Mutating a minibinder against a peptidase M24 domain

Target, a peptidase M24 domain-containing protein from an Atribacteria bacterium: MVVTCAERYGLIVNLSRLVHFGEIAEELMDKLRAVAKVDASFITNTRPGKKVVDIFQEGIRTYGEVGYPGEWKLHHQGGATGYEARDYIATSKINEVVQPNQAFAWNPSIKGVKSEDTIIVNETENEIITDDPEWPKVEVEYNGEKISRPGILVEG

Starting binder, 63 residues: GREVRAGDYVIEALPDRTLVIRLRDLRPSDRVRVSVYGADDRLIQSAEPTAARPVVTVDVRRQ

Backbone model:
Amino acid sequence: MVVTCAERYGLIVNLSRLVHFGEIAEELMDKLRAVAKVDASFITNTRPGKKVVDIFQEGIRTYGEVGYPGEWKLHHQGGATGYEARDYIATSKINEVVQPNQAFAWNPSIKGVKSEDTIIVNETENEIITDDPEWPKVEVEYNGEKISRPGILVEG
Amino acid sequence: GREVRAGDYVIEALPDRTLVIRLRDLRPSDRVRVSVYGADDRLIQSAEPTAARPVVTVDVRRQ
Repeated sequence: MVVTCAERYGLIVNLSRLVHFGEIAEELMDKLRAVAKVDASFITNTRPGKKVVDIFQEGIRTYGEVGYPGEWKLHHQGGATGYEARDYIATSKINEVVQPNQAFAWNPSIKGVKSEDTIIVNETENEIITDDPEWPKVEVEYNGEKISRPGILVEG
Repeated sequence: GREVRAGDYVIEALPDRTLVIRLRDLRPSDRVRVSVYGADDRLIQSAEPTAARPVVTVDVRRQ
């Protein structure tokens, strides 16, 4: 089950949360960890001065690394959100550079799972402004760094 | 700036397969859309909660 929430006036923020009823198959958990690692690659690389196309292409490479090399073609991967440009979606042709204080919402997807939060690109670090500390988390490793992403809320 | 955080909402999954999505501390100027999709990516329900009606309840059928 996929839950996608919320646009807000002034600053557009996006997030997605997953809820599952019943037992989770191991395959679903493997997909979740895979998509979470793709999301971690996007978030980690979204820093001031980085070309959005390079961030996008690293995410595509990461899809291949986690065993789903074609899955990126089935859904857009996200991009900038905010109040100067309504939305742009990262593509192989995007000609944008990440700016300080810009908002991004990446939303990589593998069939049945998705990972999406909104970040603010602060000068020294990224802030995940849609995080819920009480939501179940999955931990992944990207470039030697452990990164937490939203997991699946399980009922039953 | 205004704070927009995950702590602004709560999602509860109930044994009867009902989702209750509560938006906290909505301002009259906030515009919120909640969309709930099934595992096949089919839209089950979309709603625009407000400060006066901050709760979305979704009956999620088995897919």

The site was a stretch of target strands with hydrophobic side chains (L15, V19, F21), bordered by charged ones (R8, R17, E155). All structures and outcomes here were computed, and none was measured. Mutations always refer to the binder.

The first mutant was A13->R. A13 had packed on target F21 and E155. Model output indicated impaired binding. R13 formed a salt bridge with target E155 but left F21, and binder Y9 lost its hydrogen bond to target R17. The charge pair probably could not replace a small residue's close fit.

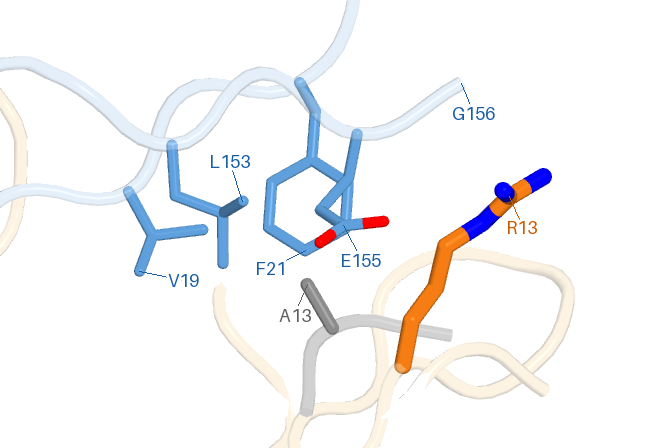
A13->R near target F21 and E155, with the old side chain gray, the new one orange and target residues blue. Dashes in these pictures mark polar contacts in a single prediction; a bond that most other predictions lack is treated as absent in the text.

A13->R was next paired with Y37->E. A13 lay against target F21 and E155, while Y37 only grazed target M1. This variant was predicted to bind far worse. The binder could not be placed reliably, so no contacts explained the further drop.

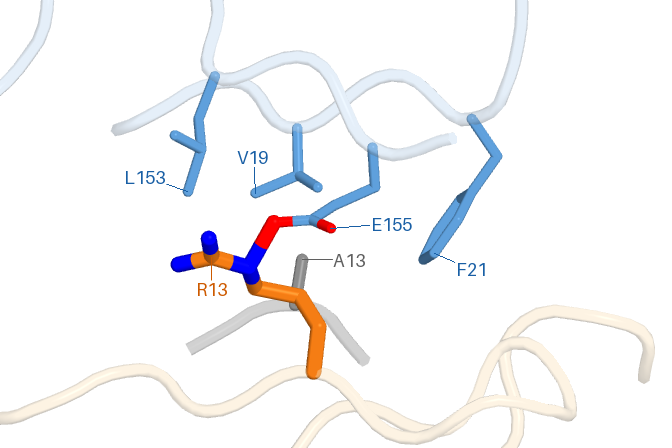
A13->R near target V19, F21, L153 and E155.

Y9->F came with L14->Y. Y9 had packed on target L15 and hydrogen-bonded to target R17, and L14 had brushed target F21 and E155. The pair improved predicted affinity and became the running best. F9 gave up the hydrogen bond but packed on target T4 as well as L15, and binder V34 also reached T4. Y14 stayed peripheral. A nonpolar ring may suit this patch, though neither mutation was isolated.

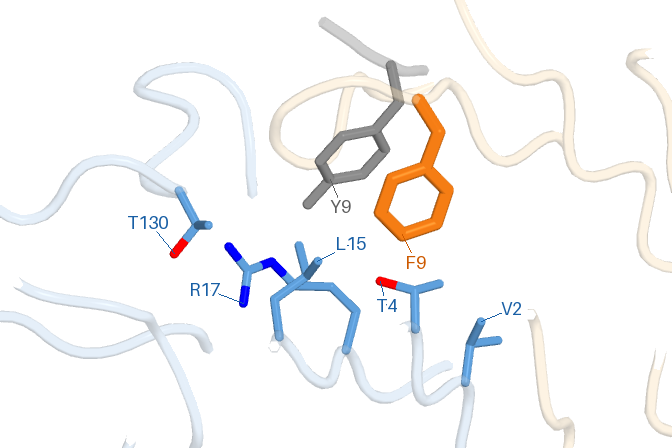
Y9->F among target T4, L15 and R17.

F9->M was combined with R31->Y. F9 had rested on target T4 and L15, and R31 had made a backbone hydrogen bond with target E7. Predicted affinity held steady, and neither mutation was kept. M9 retained the packing and added target V2, while Y31 preserved the bond, which needs no particular side chain. Position 9 seemed to tolerate a flexible hydrophobe.

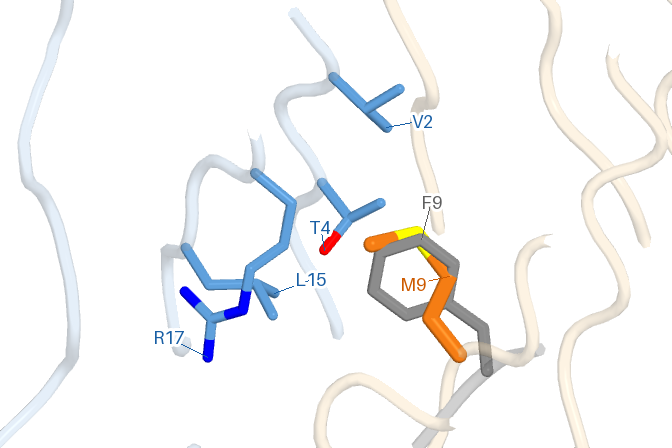
F9->M among target V2, T4 and L15.

D8->E lengthened a loop residue with no steady target contact in the running best. Binding was expected to stay level, and D8 remained. E8 formed a salt bridge with target R8, perhaps too exposed to water to add much.

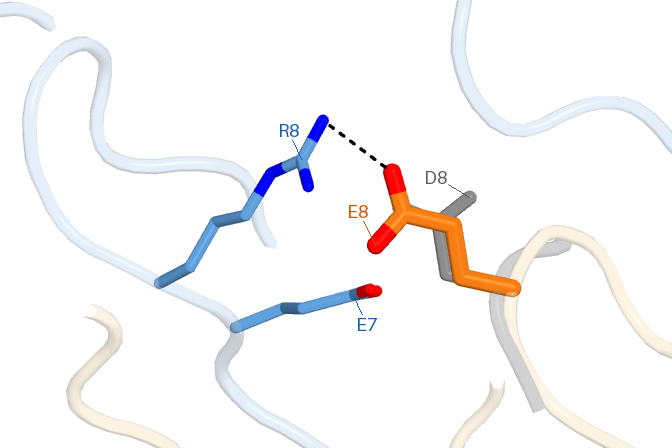
D8->E near target E7 and R8.

Y14->F removed the hydroxyl from a ring that barely reached target F21 and E155. Model output showed improved binding, making this the running best. F14 was just as peripheral, but binder R5 gained packing and a backbone hydrogen bond with target E134, and F9 packed on target R17. The benefit was probably indirect.

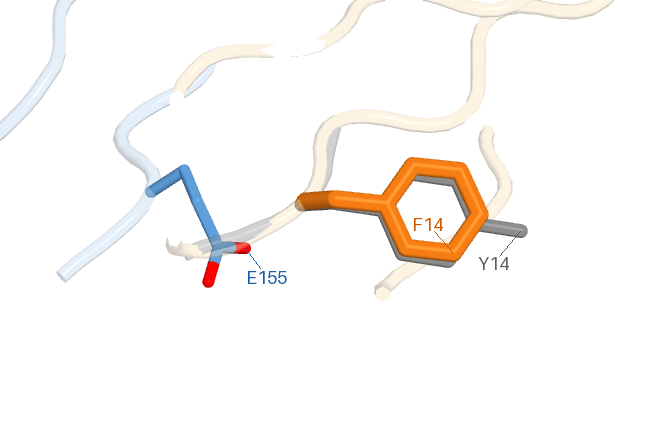
Y14->F near target E155.

A6->F came with V32->Y. Binder A6 by then packed on target R17 and W135, and V32 on target A6. The variant was predicted to bind far worse. Y32 kept its partner, but F6 moved to target L15, and the contacts just gained by binder R5 and F9 vanished. The ring at position 6 may have been too large for the alanine's space.

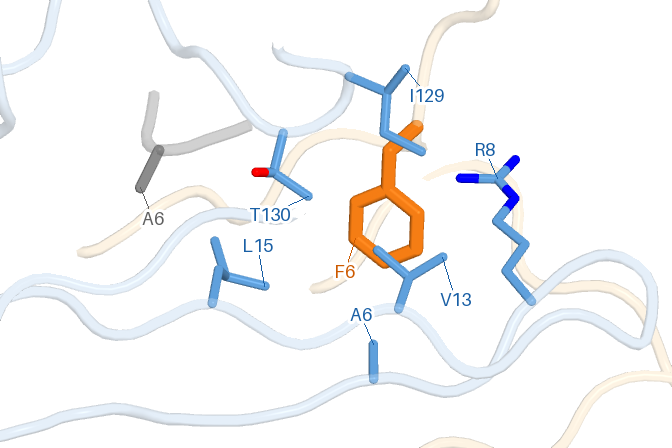
A6->F near target V13, L15 and T130, with the old binder laid onto the new pose.

A13->F was paired with D40->Y. A13 had sat on target F21 and E155, and D40 had skimmed target K111. Predicted affinity weakened sharply. F13 added target V19 and L153, and Y40 packed on K111, but the binder's first strand lost contacts with target E134 and R17. Extra bulk may have bought local packing at the expense of the neighboring strand.

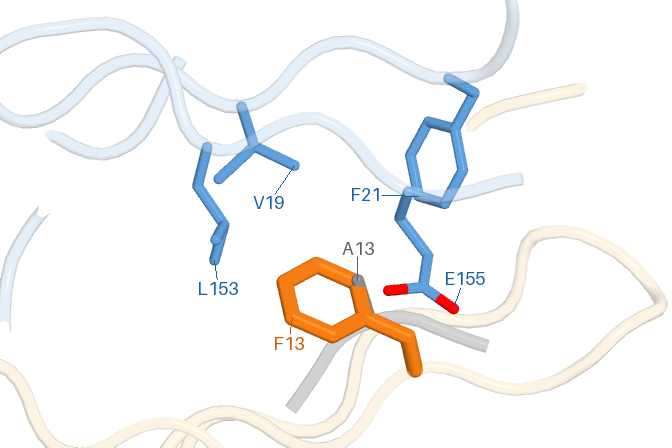
A13->F among target V19, F21, L153 and E155.

A6->E came with A39->L. A6 had nestled against target R17 and W135, and A39 had barely met target G112. Predicted affinity declined. L39 found target L28, but E6 had no steady partner, and binder V4 and R5 left target E134. Glutamate probably fitted the tight spot poorly, despite the nearby arginine.

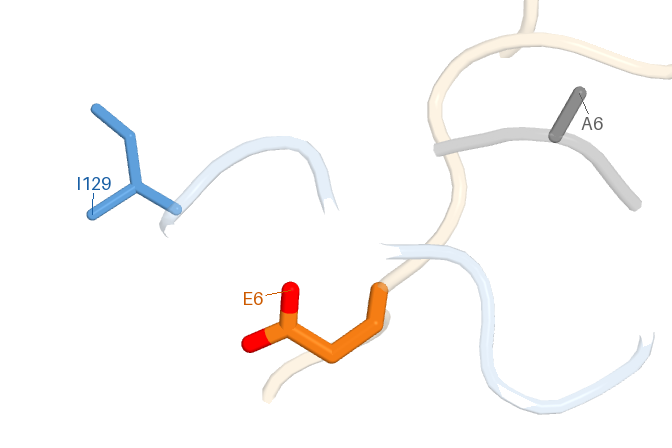
A6->E near target I129, with the old binder laid onto the new pose.

R2->W was combined with R17->W. R2 had grazed target L153, and binder R17 had packed on target F21. Binding was expected to decrease relative to the running best. W17 stayed on F21, but W2 landed on target L11, and binder V4 and R5 lost target E134. The first strand had apparently been displaced.

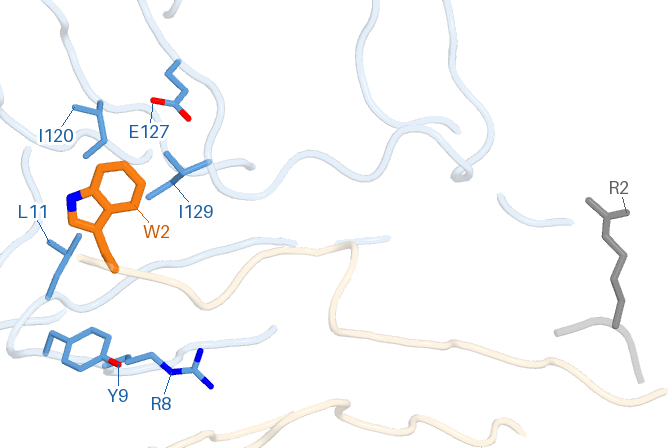
R2->W near target Y9, L11 and I129, with the old binder laid onto the new pose.

R17->V came with D30->W. Binder R17 had leaned on target F21, and D30 had packed and formed a salt bridge with target R8. Model output indicated greatly impaired binding. V17 still reached F21, whereas W30 only brushed target Y9. Losing the charge pair was a likely contributor.

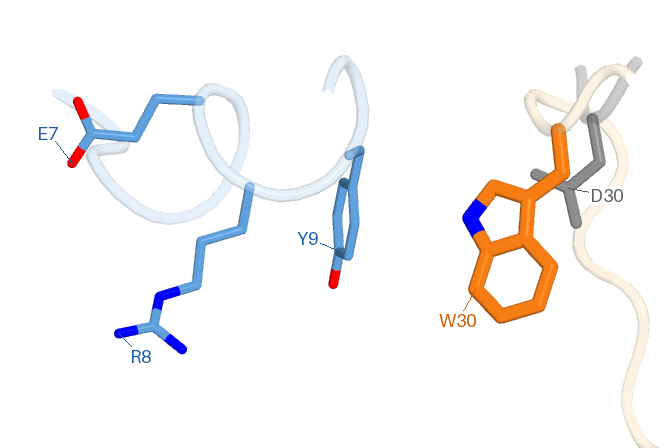
D30->W near target E7, R8 and Y9.

V4->A was paired with L23->Y. V4 had packed on target E134, W135 and L153, while L23 had no steady contact. The variant was predicted to bind better and became the running best. A4 kept W135 and L153, and Y23 grazed target T4. Binder R2 gained packing on target L153 and E155 and a backbone hydrogen bond to E155, though R5 lost its backbone bond to target E134 and F9 left target R17. The smaller residue may have let the strand settle closer, but the mutations were not separated.

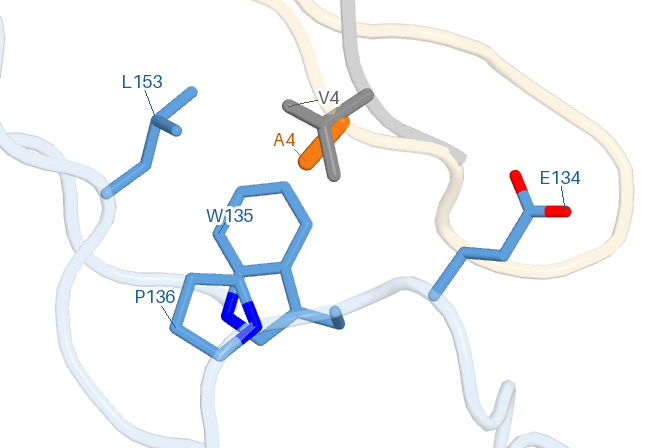
V4->A among target E134, W135 and L153.

F9->Y came with D30->Y. F9 had packed on target T4 and L15, and D30 had paired with target R8. Predicted affinity weakened greatly. Binder Y9 kept the same packing, but Y30 lost R8 and barely reached target E7 and Y9. Binder D25 lost its backbone hydrogen bond to R8, and R5 left target D132. This pointed more toward position 30, without clearing the restored hydroxyl at 9.

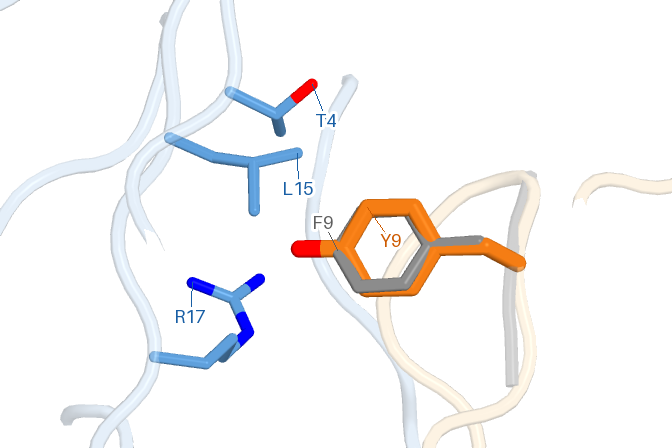
F9->Y near target T4, L15 and R17.

F14->P was combined with D30->Y. F14 had skimmed target F21 and E155, and D30 had held target R8. Predicted affinity declined steeply. P14 remained peripheral, and Y30 packed on R8 without a salt bridge. Binder D25 lost its bond to R8, P15 left target E155, and R5 lost a salt bridge with target E134. Proline may have distorted the strand, compounding the missing charge.

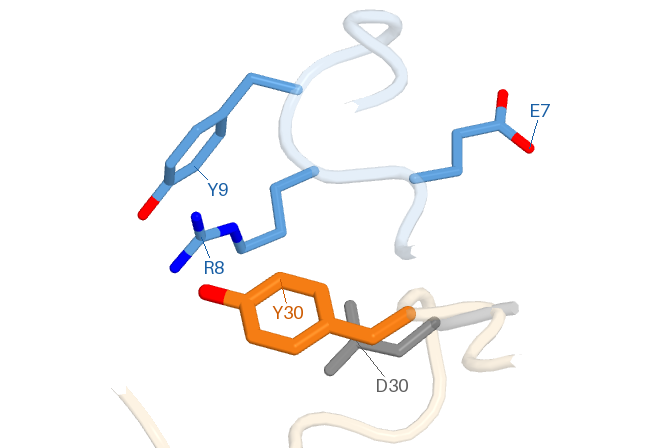
D30->Y near target E7, R8 and Y9.

T18->W came with D30->H. T18 had barely contacted target F21, and D30 had bridged to target R8. Binding was expected to decrease. W18 added no packing, H30 only grazed target E7, and binder D25 and R27 lost hydrogen bonds to target R8 and Y9, respectively. The aspartate seemed to anchor this whole loop.

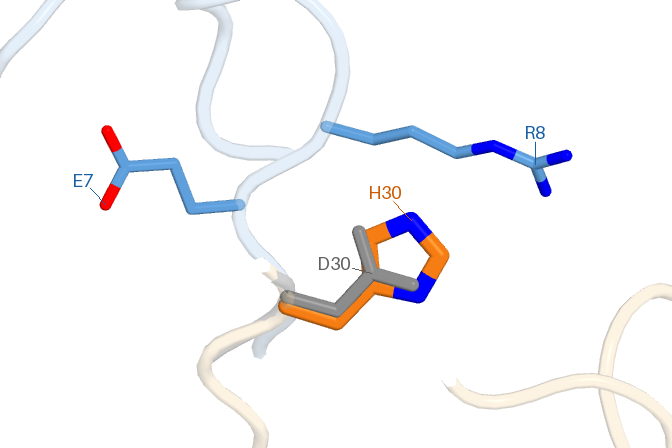
D30->H near target E7 and R8.

R17->D was paired with Y37->N. Binder R17 had packed on target F21, and Y37 on target M1 and V3, with a backbone hydrogen bond to M1. Model output showed impaired binding. D17 still touched F21, while N37 kept the backbone bond but lost the packing. Binder D25 and D30 also loosened from target R8. Asparagine was probably too small and polar to cover M1 and V3.

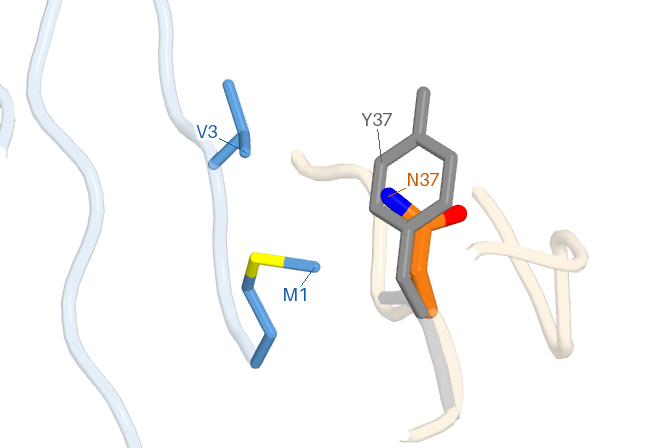
Y37->N beside target M1 and V3.

A6->L came with L19->M. Binder A6 had packed on target R17 and W135, and L19 on target V19 and F21. The variant was predicted to bind far worse. L6 shifted to target A6, E7, R8 and V13, M19 traded target F21 for V2, and binder R2 lost target L153 and E155. A larger residue at 6 again appeared to dislodge the first strand.

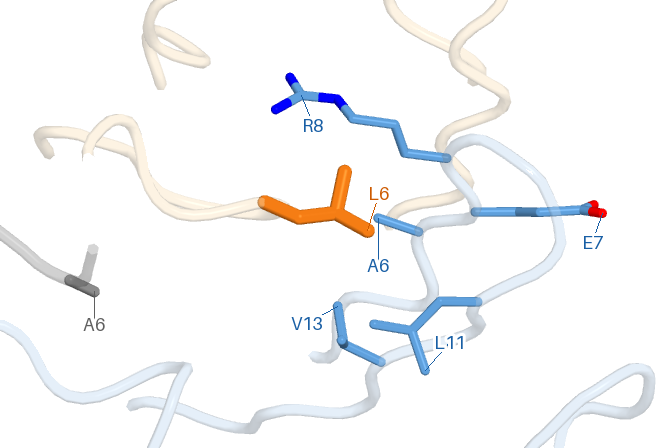
A6->L among target A6, E7, R8 and V13, with the old binder laid onto the new pose.

The overall best carried V4->A, Y9->F, L14->F and L23->Y. It was predicted to bind far better than the start, with a confidently modelled interface.

Final binder: GREARAGDFVIEAFPDRTLVIRYRDLRPSDRVRVSVYGADDRLIQSAEPTAARPVVTVDVRRQ

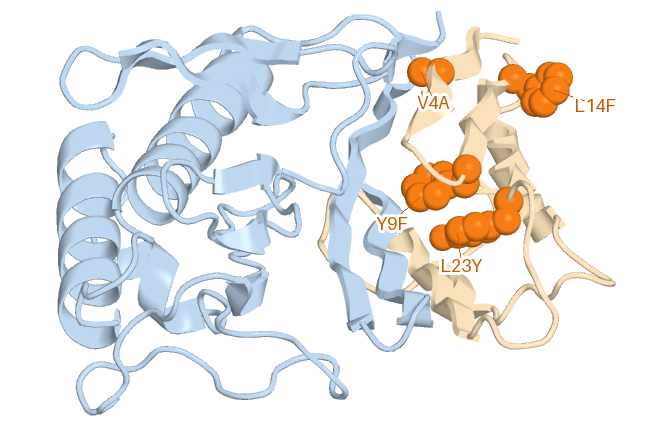
The final complex, with the target pale blue, the binder pale orange and side chains that differ from the start as orange spheres.

Against this target, the predictions favored a binder strand whose R31, R33, S35 and Y37 paired backbone to backbone with target E7, C5, V3 and M1, with a ring at 37 covering M1 and V3. They favored alanine at binder positions 4, 6 and 13, against target W135, L153, R17 and F21. Binder F9, or methionine there, suited target T4 and L15, while I11 and L19 supplied further hydrophobic packing. Phenylalanine beat tyrosine at 14 despite little direct contact. At the edges, binder D30 and D8 paired with target R8, binder R5 with target D132 and E134, and binder R2 lay along target L153 and E155.

The predictions disfavored larger residues at 6 or 13 and loss of the acid at 30, even when new contacts appeared. Most of that evidence came from double mutants, and only A13->R was tested alone.